# A minibinder for a phosphotyrosine protein phosphatase I domain-containing protein from Hyphomicrobiales

Target sequence: MTLAGRPSILFLCRDNSGLSLMAEAIAIARHGPVRAFSAAVAETAPVDLAAVESLHQAGIPADGLSSKPAELFGLTGAPRIDVVVAMVDEAHQALVRLAWNRTARVEHWTFDDVSRLGDVHGRRLAYRRLLPRLKAAVRAVADRAAGLPVAA

Starting binder sequence: MGEFLKKLLESLAKNADGGEDIKPALEQQMRLIRDSDVSEKDLKKFAESVRKRLAESDDGDGLDDRDRRILKQLLRVLREYLEDKRRR

Structure prediction before any mutation:
């Protein structure tokens, strides 16, 4: 049994190594009516173990996470995306230049780009500190997305 | 073969370049395929093209060992997914 027509959310950050992977994982862990994905607007970087560690400490499964390019979602055959969340300013700026489904609703978030911190200890602290806010934001966007196609 | 599936393969290869276990990346790729608009027919054609690439690798060094391992794991996972759909 598939939930055909489930709204889909794409979370974008710079390199898909942390913030957007965490948002994807949080959305999946809710087991709600939305499908969740994540991607990089710039060159992908390996999954940041600091982000994975923060998810584990919060009891959120982190299995099956990998970094991937945003261009993937603009290709024929890719999952259709109903909501695009640009999690950092750089992702929002890059989104304007990407060619894809112009009917998707865009949300612009203003999280600090943790991937730019060179220090692993600093990134661990940053992810831990932002996690409550991120969980609330993901919950809110997922709730909004669930209402968009089924407001009827 | 669709551009989406080709891009997935490129993304998988880039993930593997880090020298890490590619199993999490394969799991993510299969979730993307499950949620995609790719038809079962196109997915079967993609799996067959991967199989042919493996079978046609030269007696020499047409594919390095790393790329061969990636394609073998991808083929196994694709076949499991396709078999699961038939059992529904």
């Amino acid at each position: 049994m598939t939930l055909a027509g489930r709204p889909s959310i794409l979370f974008l950050c710079r390199d898909n190594s942390g913030l957007s992977l965490m948002a994807e994982a949080i959305a999946i862990a809710r087991h709600g009516p939305v499908r969740a994905f994540s991607a990089a607007v710039a060159e992908t970087a390996p999954v940041d173990l600091a982000a994975v560690e923060s998810l584990h400490q919060a009891g959120i499964p982190a299995d099956g996470l990998s970094s991937k390019p945003a261009e993937l979602f603009g290709l024929t055959g890719a999952p259709r995306i109903d909501v695009v969340v640009a999690m950092v300013d750089e992702a929002h700026q890059a989104l304007v230049r990407l060619a894809w489904n112009r009917t998707a609703r865009v949300e612009h978030w203003t999280f600090d780009d943790v991937s730019r911190l060179g220090d692993v200890h600093g990134r661990r602290l940053a992810y831990r500190r932002l996690l409550p806010r991120l969980k609330a934001a993901v919950r809110a966007v997922a709730d909004r997305a669930a209402g968009l196609p089924v407001a009827a | 073969m669709g551009e989406f599936l080709k891009k997935l393969l490129e993304s998988l290869a880039k993930n593997a370049d880090g020298g890490e276990d590619i199993k999490p990346a394969l799991e993510q790729q299969m979730r993307l395929i499950r949620d995609s608009d790719v038809s079962e027919k196109d997915l079967k054609k993609f799996a067959e093209s991967v199989r042919k690439r493996l079978a046609e690798s030269d007696d020499g060094d047409g594919l390095d060992d790393r790329d061969r391992r990636i394609l073998k794991q991808l083929l196994r996972v694709l076949r499991e997914y396709l078999e699961d759909k038939r059992r529904r």

Every structure and binding outcome here is a computational prediction, not a measurement.

## Helices 1 and 2

Let's begin with Gln28Ser. In binder helix 2, Gln28 hydrogen-bonds to target Glu24 and rests against Ser66 and Lys68. The design ranks better, so it becomes the parent sequence, our best so far and the basis for further replacements. Serine gives up Glu24, but hydrogen-bonds to target Ser66 and the Gly64 backbone and touches Leu65. A short polar side chain seems to suit this close approach.

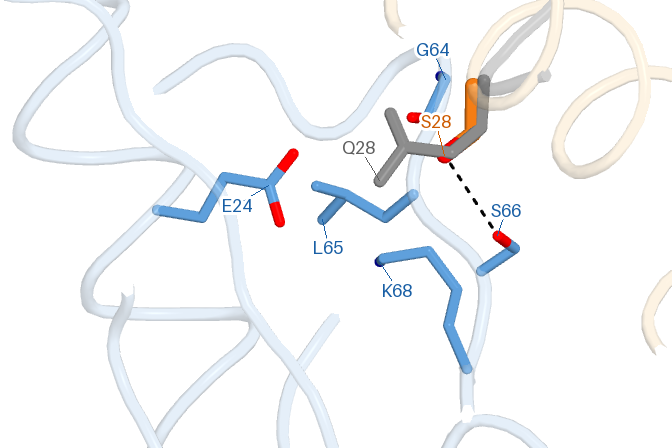
Gln28Ser near target Glu24, Gly64, Leu65, Ser66 and Lys68, with the old side chain gray, the new one orange and the target blue. These views use one predicted model apiece and draw its polar contacts as dashes; the text follows the consensus of the predictions, so the two can differ.

Now take Glu3Lys + Phe4Val + Leu8Asp, in helix 1. Glu3 touches target Leu75, Phe4 lies against Leu72 and Gly77 through Pro79, and Leu8 also meets Leu72. The result is far inferior by the score, with no reliable binding pose. Shrinking one hydrophobic side chain and charging another probably undermines the packing around target Leu72.

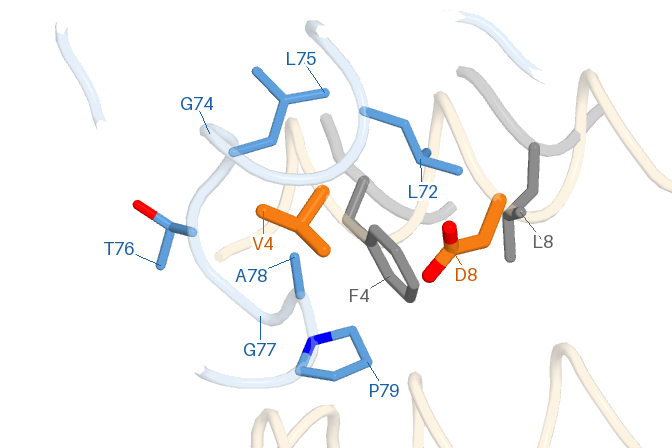
Phe4Val + Leu8Asp, overlaid on the parent's pose, beside target Leu72 and Gly74 through Pro79.

Phe4Asn + Ser28Asn + Arg31Leu alters the same ring, the new serine, and an arginine that forms a salt bridge with target Glu24 and hydrogen-bonds to the Ala36 and Gly64 backbones. It ranks far worse. The model cannot place this binder with confidence, so we cannot apportion the blame.

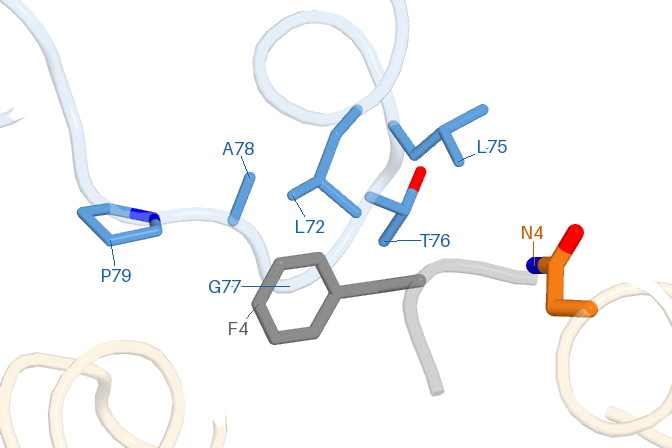
Phe4Asn, overlaid on the parent's pose, near target Leu72 and Leu75 through Pro79.

## Helix 1 and the loop after helix 2

Next is Lys7Leu + Asp35Asn + Asp37Glu. Lys7 pairs with target Glu71 and leans on Leu72 and Leu75. Asp35 lies against target Arg35 and Phe37, and Asp37 makes a backbone-to-backbone hydrogen bond with target Gly77. The combination is predicted to be beneficial, and we carry it forward.

Leu7 loses the salt bridge but reaches target Pro69. Asn35 adds a hydrogen bond to target Arg35 and contact with Pro79, while Glu37 keeps the backbone bond. Leucine plausibly suits that nonpolar patch, though the three replacements share the credit.

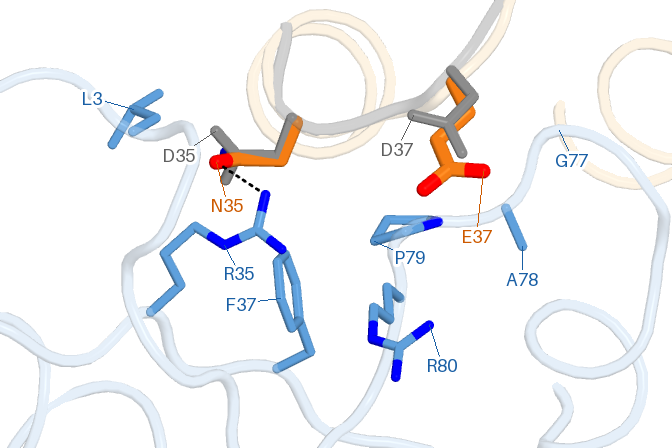
Asp35Asn + Asp37Glu among target Arg35, Phe37 and Gly77 through Arg80.

## Helix 4 and the target's Asp63–Leu65 stretch

What about Val77Ala? This valine, in binder helix 4, has no persistent contact with the target. The design is superior by the score and becomes the parent sequence. Alanine makes no lasting contact either, so the interface does not explain the gain.

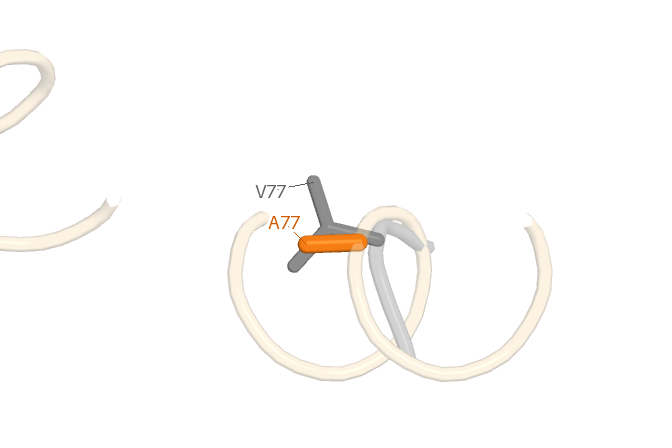
Val77Ala, with no target residue close enough to draw.

Pro24Ser changes a helix 2 residue that only grazes target Asp63, Gly64 and Leu65. It is predicted to be neutral, and we keep the proline. Serine sits just as loosely, which suggests that neither side chain contributes much.

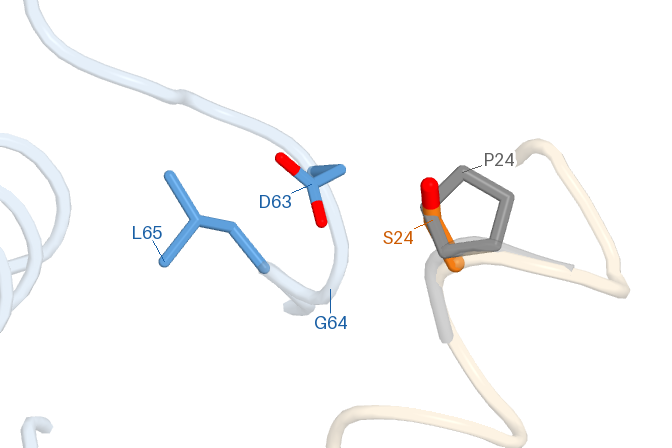
Pro24Ser beside target Asp63, Gly64 and Leu65.

In Leu8Phe + Glu27His + Glu37Gln, we replace a leucine touching target Leu72, a glutamate near the similarly charged target Asp63, and the loop residue bonded to target Gly77. The design ranks about the same and is not kept. His27 removes the like-charge pairing and Gln37 adds a bond to the target's Ala78 backbone. However, Phe8 hardly reaches target Leu72 and Asn35 loses its backbone bond, so gains and losses may cancel.

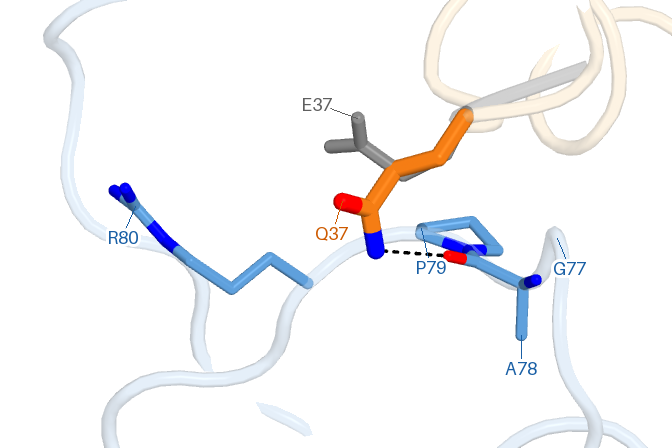
Glu37Gln alongside target Gly77 through Arg80.

## Around target Phe37 and Pro79

Consider Asp21Arg + Leu32Ile + Ser49Tyr. Leu32 nestles against target Phe37, Lys68 and Phe73, while Asp21 and Ser49 make no lasting target contact. This design ranks better and is our new parent sequence.

Arg21 reaches target Val47 and hydrogen-bonds to the Leu65 backbone. Ile32 trades target Phe73 for Pro79, and Tyr49, in helix 3, stays out of contact. Arginine's reach is an appealing explanation, but no design tests it alone.

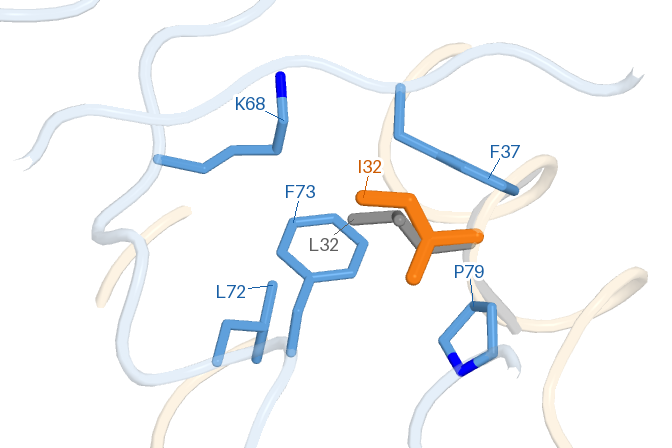
Leu32Ile among target Phe37, Lys68, Leu72, Phe73 and Pro79.

With Phe4Val + Lys14Asn + Pro24Tyr, we revisit the ring that spans target Leu72 to Pro79 and the loosely placed proline. Lys14, for its part, hydrogen-bonds to target Thr44. The predicted effect is strongly deleterious. Val4 no longer reaches target Pro79 and Asn14 loses hold of the target, although Tyr24 gains contact with Asp63. Both shortened side chains could be responsible.

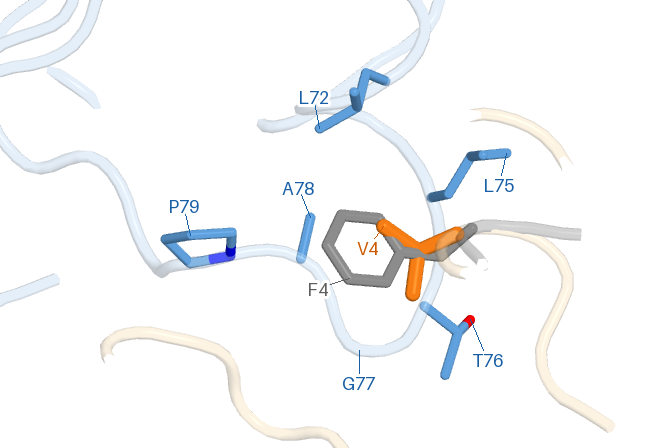
Phe4Val beside target Leu72 and Leu75 through Pro79.

## Helix 3 and the target's Ser66–Ser67 pair

Lys44Ala changes a helix 3 residue with no regular target contact. The ranking is essentially unchanged, so lysine stays. Alanine is equally detached, and the target appears indifferent to this swap.

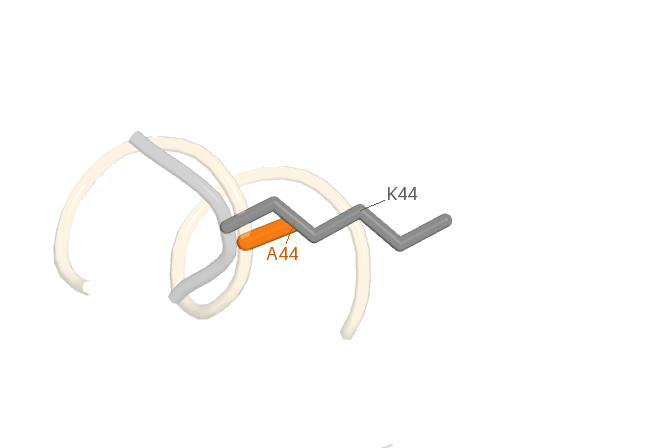
Lys44Ala, with no target residue in drawing range.

Now Asn15Tyr, in helix 1. Asn15 touches target Ser66 and hydrogen-bonds to both the backbone and side chain of Ser67. The design is inferior by the score. Tyrosine rests on target Val47 and Ser66, but the Ser67 bonds disappear, including one from binder Ser11. Because this is a single replacement, we can reasonably infer that a compact amide serves this polar loop better than a bulky ring.

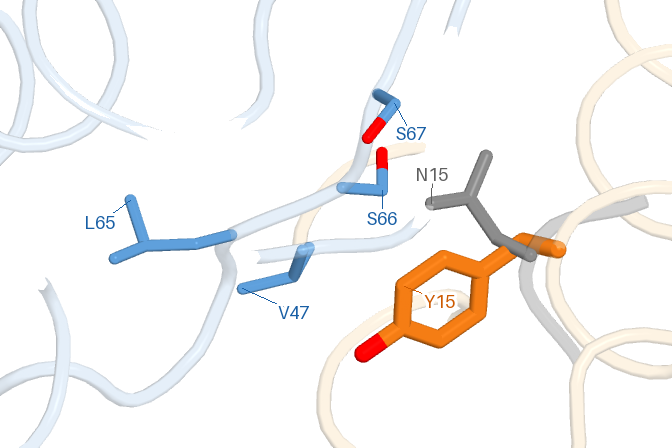
Asn15Tyr near target Val47, Leu65, Ser66 and Ser67.

## The target's Thr44, Arg35 and Gly77

Phe4Leu + Lys14Met + Asn35Ile replaces the ring on the target's Leu72–Pro79 patch and the hydrogen-bond partners of target Thr44 and Arg35. It ranks far worse and yields no dependable pose. Methionine and isoleucine cannot offer the same polar side-chain bonds, and leucine may cover the patch less well.

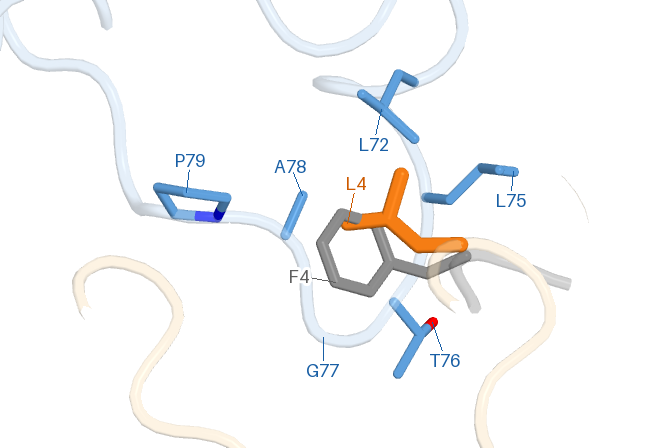
Phe4Leu, overlaid on the parent's pose, near target Leu72 and Leu75 through Pro79.

Then we have Lys14Arg + Arg31Gln + Ser36Arg. Lys14 bonds to target Thr44, Arg31 pairs with Glu24, and Ser36 skims Gly77 through Pro79. The design is predicted to be strongly deleterious, and its placement is uncertain. Arginine might crowd the loop at binder position 36, but either other replacement could contribute.

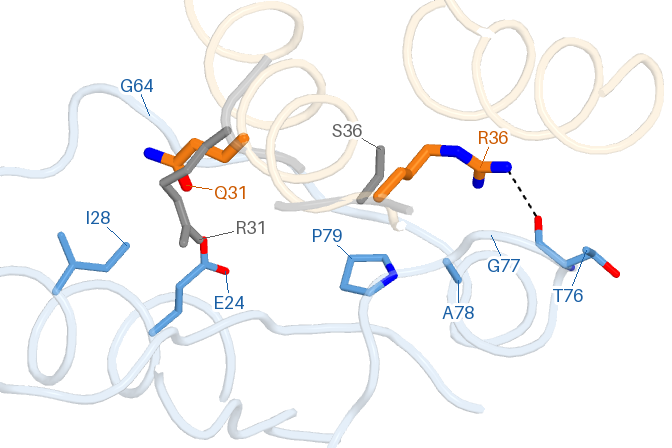
Arg31Gln + Ser36Arg with target Glu24, Ile28, Gly64 and Thr76 through Pro79.

Glu27Lys + Ser36Asp + Glu37Asp changes that serine again, along with Glu27, which brushes target Asp63 and Gly64, and Glu37, bonded to the target's Gly77 backbone. It is far inferior by the score. No convincing pose emerges, so a disturbed binder loop is only a guess.

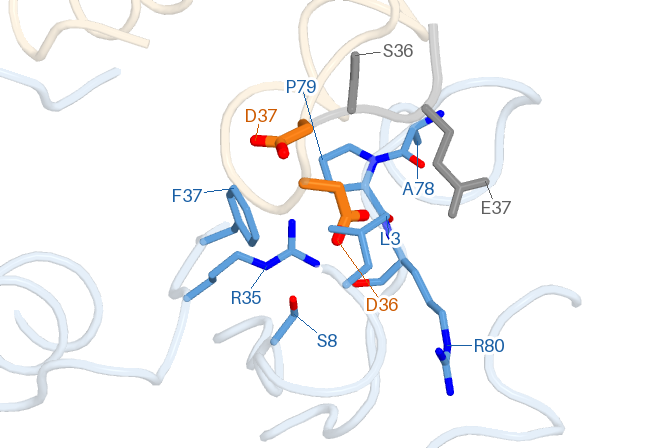
Ser36Asp + Glu37Asp, overlaid on the parent's pose, near target Arg35, Phe37 and Ala78 through Arg80.

In Phe4Asn + Ile32Tyr + Glu37Asp, the same glutamate changes together with the helix 1 ring and Ile32, which contacts target Phe37, Lys68 and Pro79. This ranks far worse. Asn4 keeps only target Leu75 and gains a bond to the Thr76 backbone. Tyr32 shifts toward target Leu72 and Phe73, binder Leu7 loses Pro69 and Leu75, and Asp37 retains its backbone bond. The new hydrogen bonds, including Tyr32's to the target Leu72 backbone, apparently do not make up for the disrupted packing.

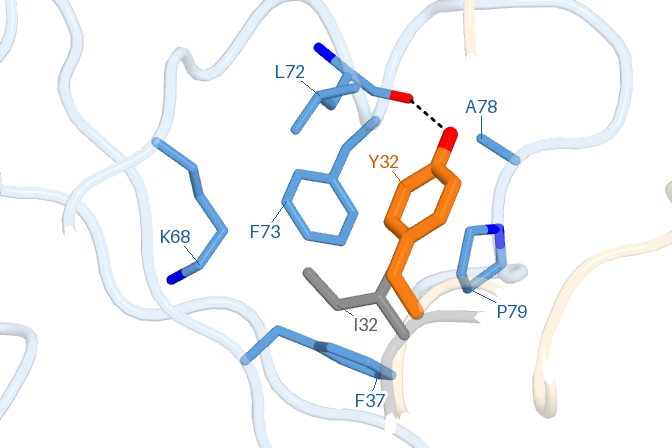
Ile32Tyr among target Phe37, Lys68, Leu72, Phe73, Ala78 and Pro79.

## Helix 3 and the target's Glu24 and Leu75

Glu40Asp shortens a helix 3 side chain that has no sustained target contact. It is predicted to be neutral and is not adopted. Aspartate keeps the charge and also stays clear of the target, so little change makes sense.

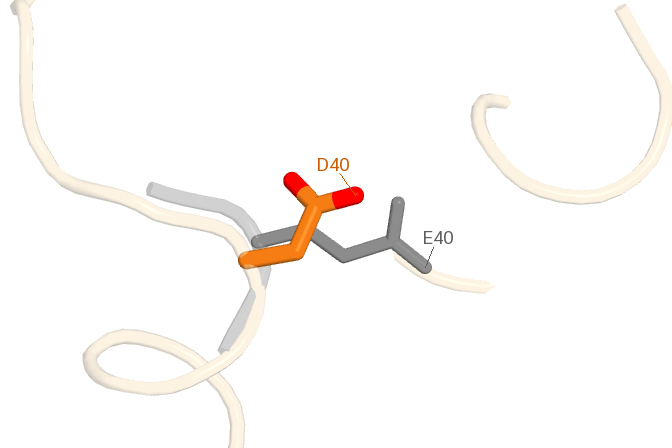
Glu40Asp, with no target residue near enough to show.

Now look at Glu3Leu + Glu27Asn + Arg31Gln. Glu3 touches target Leu75 and Glu27 grazes Asp63 and Gly64. Arg31 pairs with target Glu24, lies against Ile28 and Phe37, and bonds to the Ala36 backbone. The design ranks level with the parent sequence, which we retain.

Gln31 keeps only the bond to target Ala36, Asn27 gains one to the Asp63 backbone, and Leu3 still touches Leu75. So the salt bridge seems dispensable here, perhaps because the other replacements compensate.

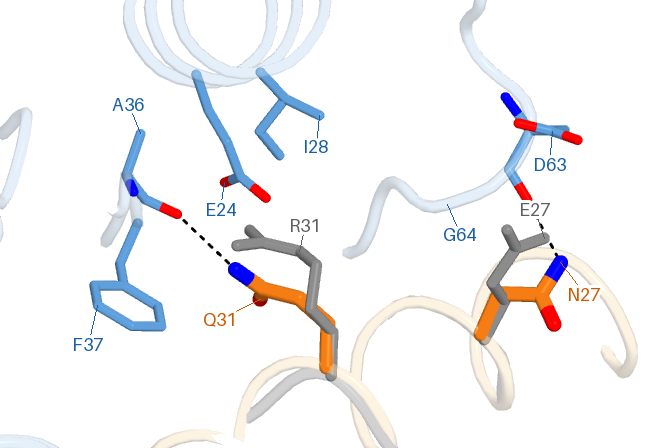
Glu27Asn + Arg31Gln near target Glu24, Ile28, Ala36, Phe37, Asp63 and Gly64.

Glu3Lys + Leu7Phe + Lys14Arg returns us to helix 1, where Glu3 meets target Leu75, Leu7 covers Pro69, Leu72 and Leu75, and Lys14 bonds to Thr44. The combination is predicted to be deleterious. Phe7 keeps leucine's partners, but Lys3 only brushes the target and Arg14 loses the Thr44 bond. Keeping a positive charge at position 14 does not, it seems, preserve the interaction.

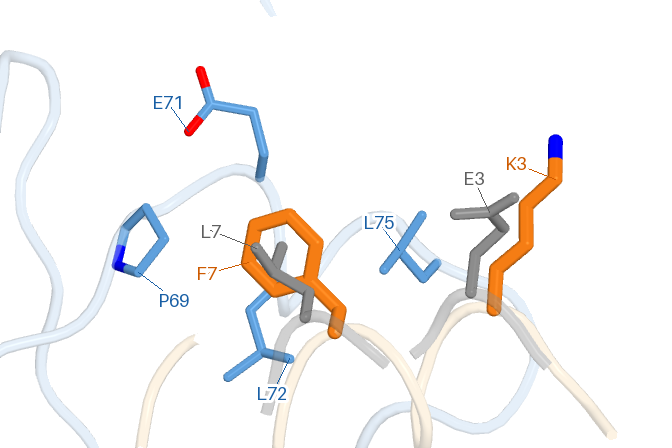
Glu3Lys + Leu7Phe beside target Pro69, Glu71, Leu72 and Leu75.

Phe4Trp + Ala25Ile + Glu27Tyr enlarges the ring on the target's Leu72–Pro79 patch, an alanine skimming Leu65 and Ser66, and the glutamate beside Asp63. It ranks far worse. Trp4 bonds to the target's Leu72 backbone but loses Pro79. Ile25 gains nothing, Tyr27 rests on target Gly64, and binder Arg21 loses its contacts. The added bulk may stop the helices from seating properly.

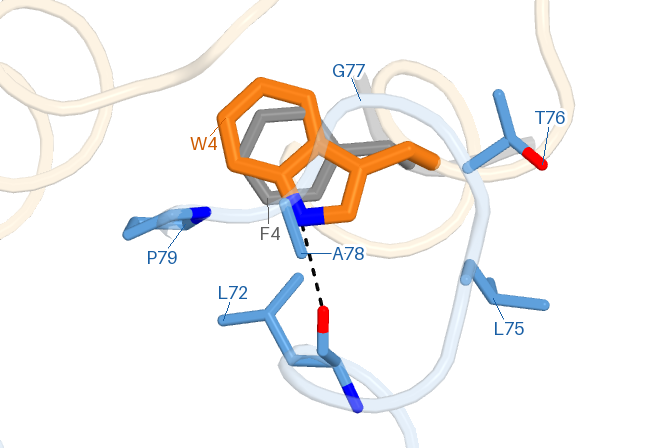
Phe4Trp against target Leu72 and Leu75 through Pro79.

## What this target wants

The best design combines Lys7Leu + Asp21Arg + Gln28Ser + Leu32Ile + Asp35Asn + Asp37Glu + Ser49Tyr + Val77Ala. It ranks far better than the start, and its interface is predicted with confidence.

Final binder sequence: MGEFLKLLLESLAKNADGGERIKPALESQMRIIRNSEVSEKDLKKFAEYVRKRLAESDDGDGLDDRDRRILKQLLRALREYLEDKRRR

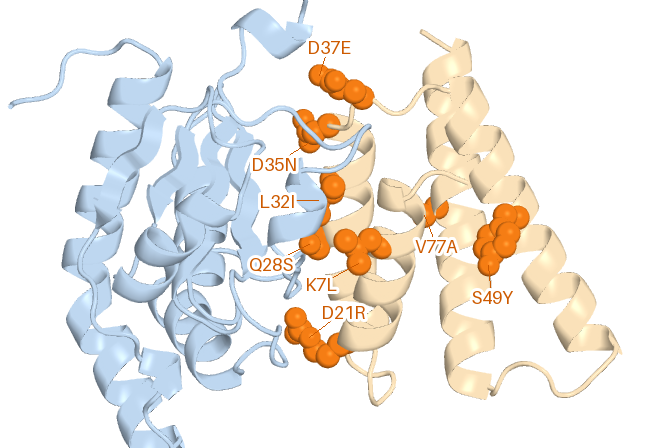
The final complex, with the target pale blue, the binder pale orange and side chains that differ from the start as orange spheres.

The predictions favor hydrophobic cover over target Pro69, Leu72, Leu75 and Pro79 from binder Phe4, Leu7 and Leu8, with Ile32 against target Phe37. Every design replacing Phe4 ranks far worse, although each carries other replacements too.

Along the target's Gly64–Ser67 loop, they favor compact hydrogen-bonding side chains. Binder Ser28 and Asn15 are each supported by a single replacement, while Arg21 supplies a longer reach. Elsewhere, the favored design has Lys14 on target Thr44, Asn35 on target Arg35, and the Glu37 backbone on target Gly77. Arg31 pairs with target Glu24, though glutamine is tolerated in one combination.

The predictions argue against a bulky ring at binder position 15 and, less directly, against replacing Phe4 or Lys14 or putting a charge at position 36.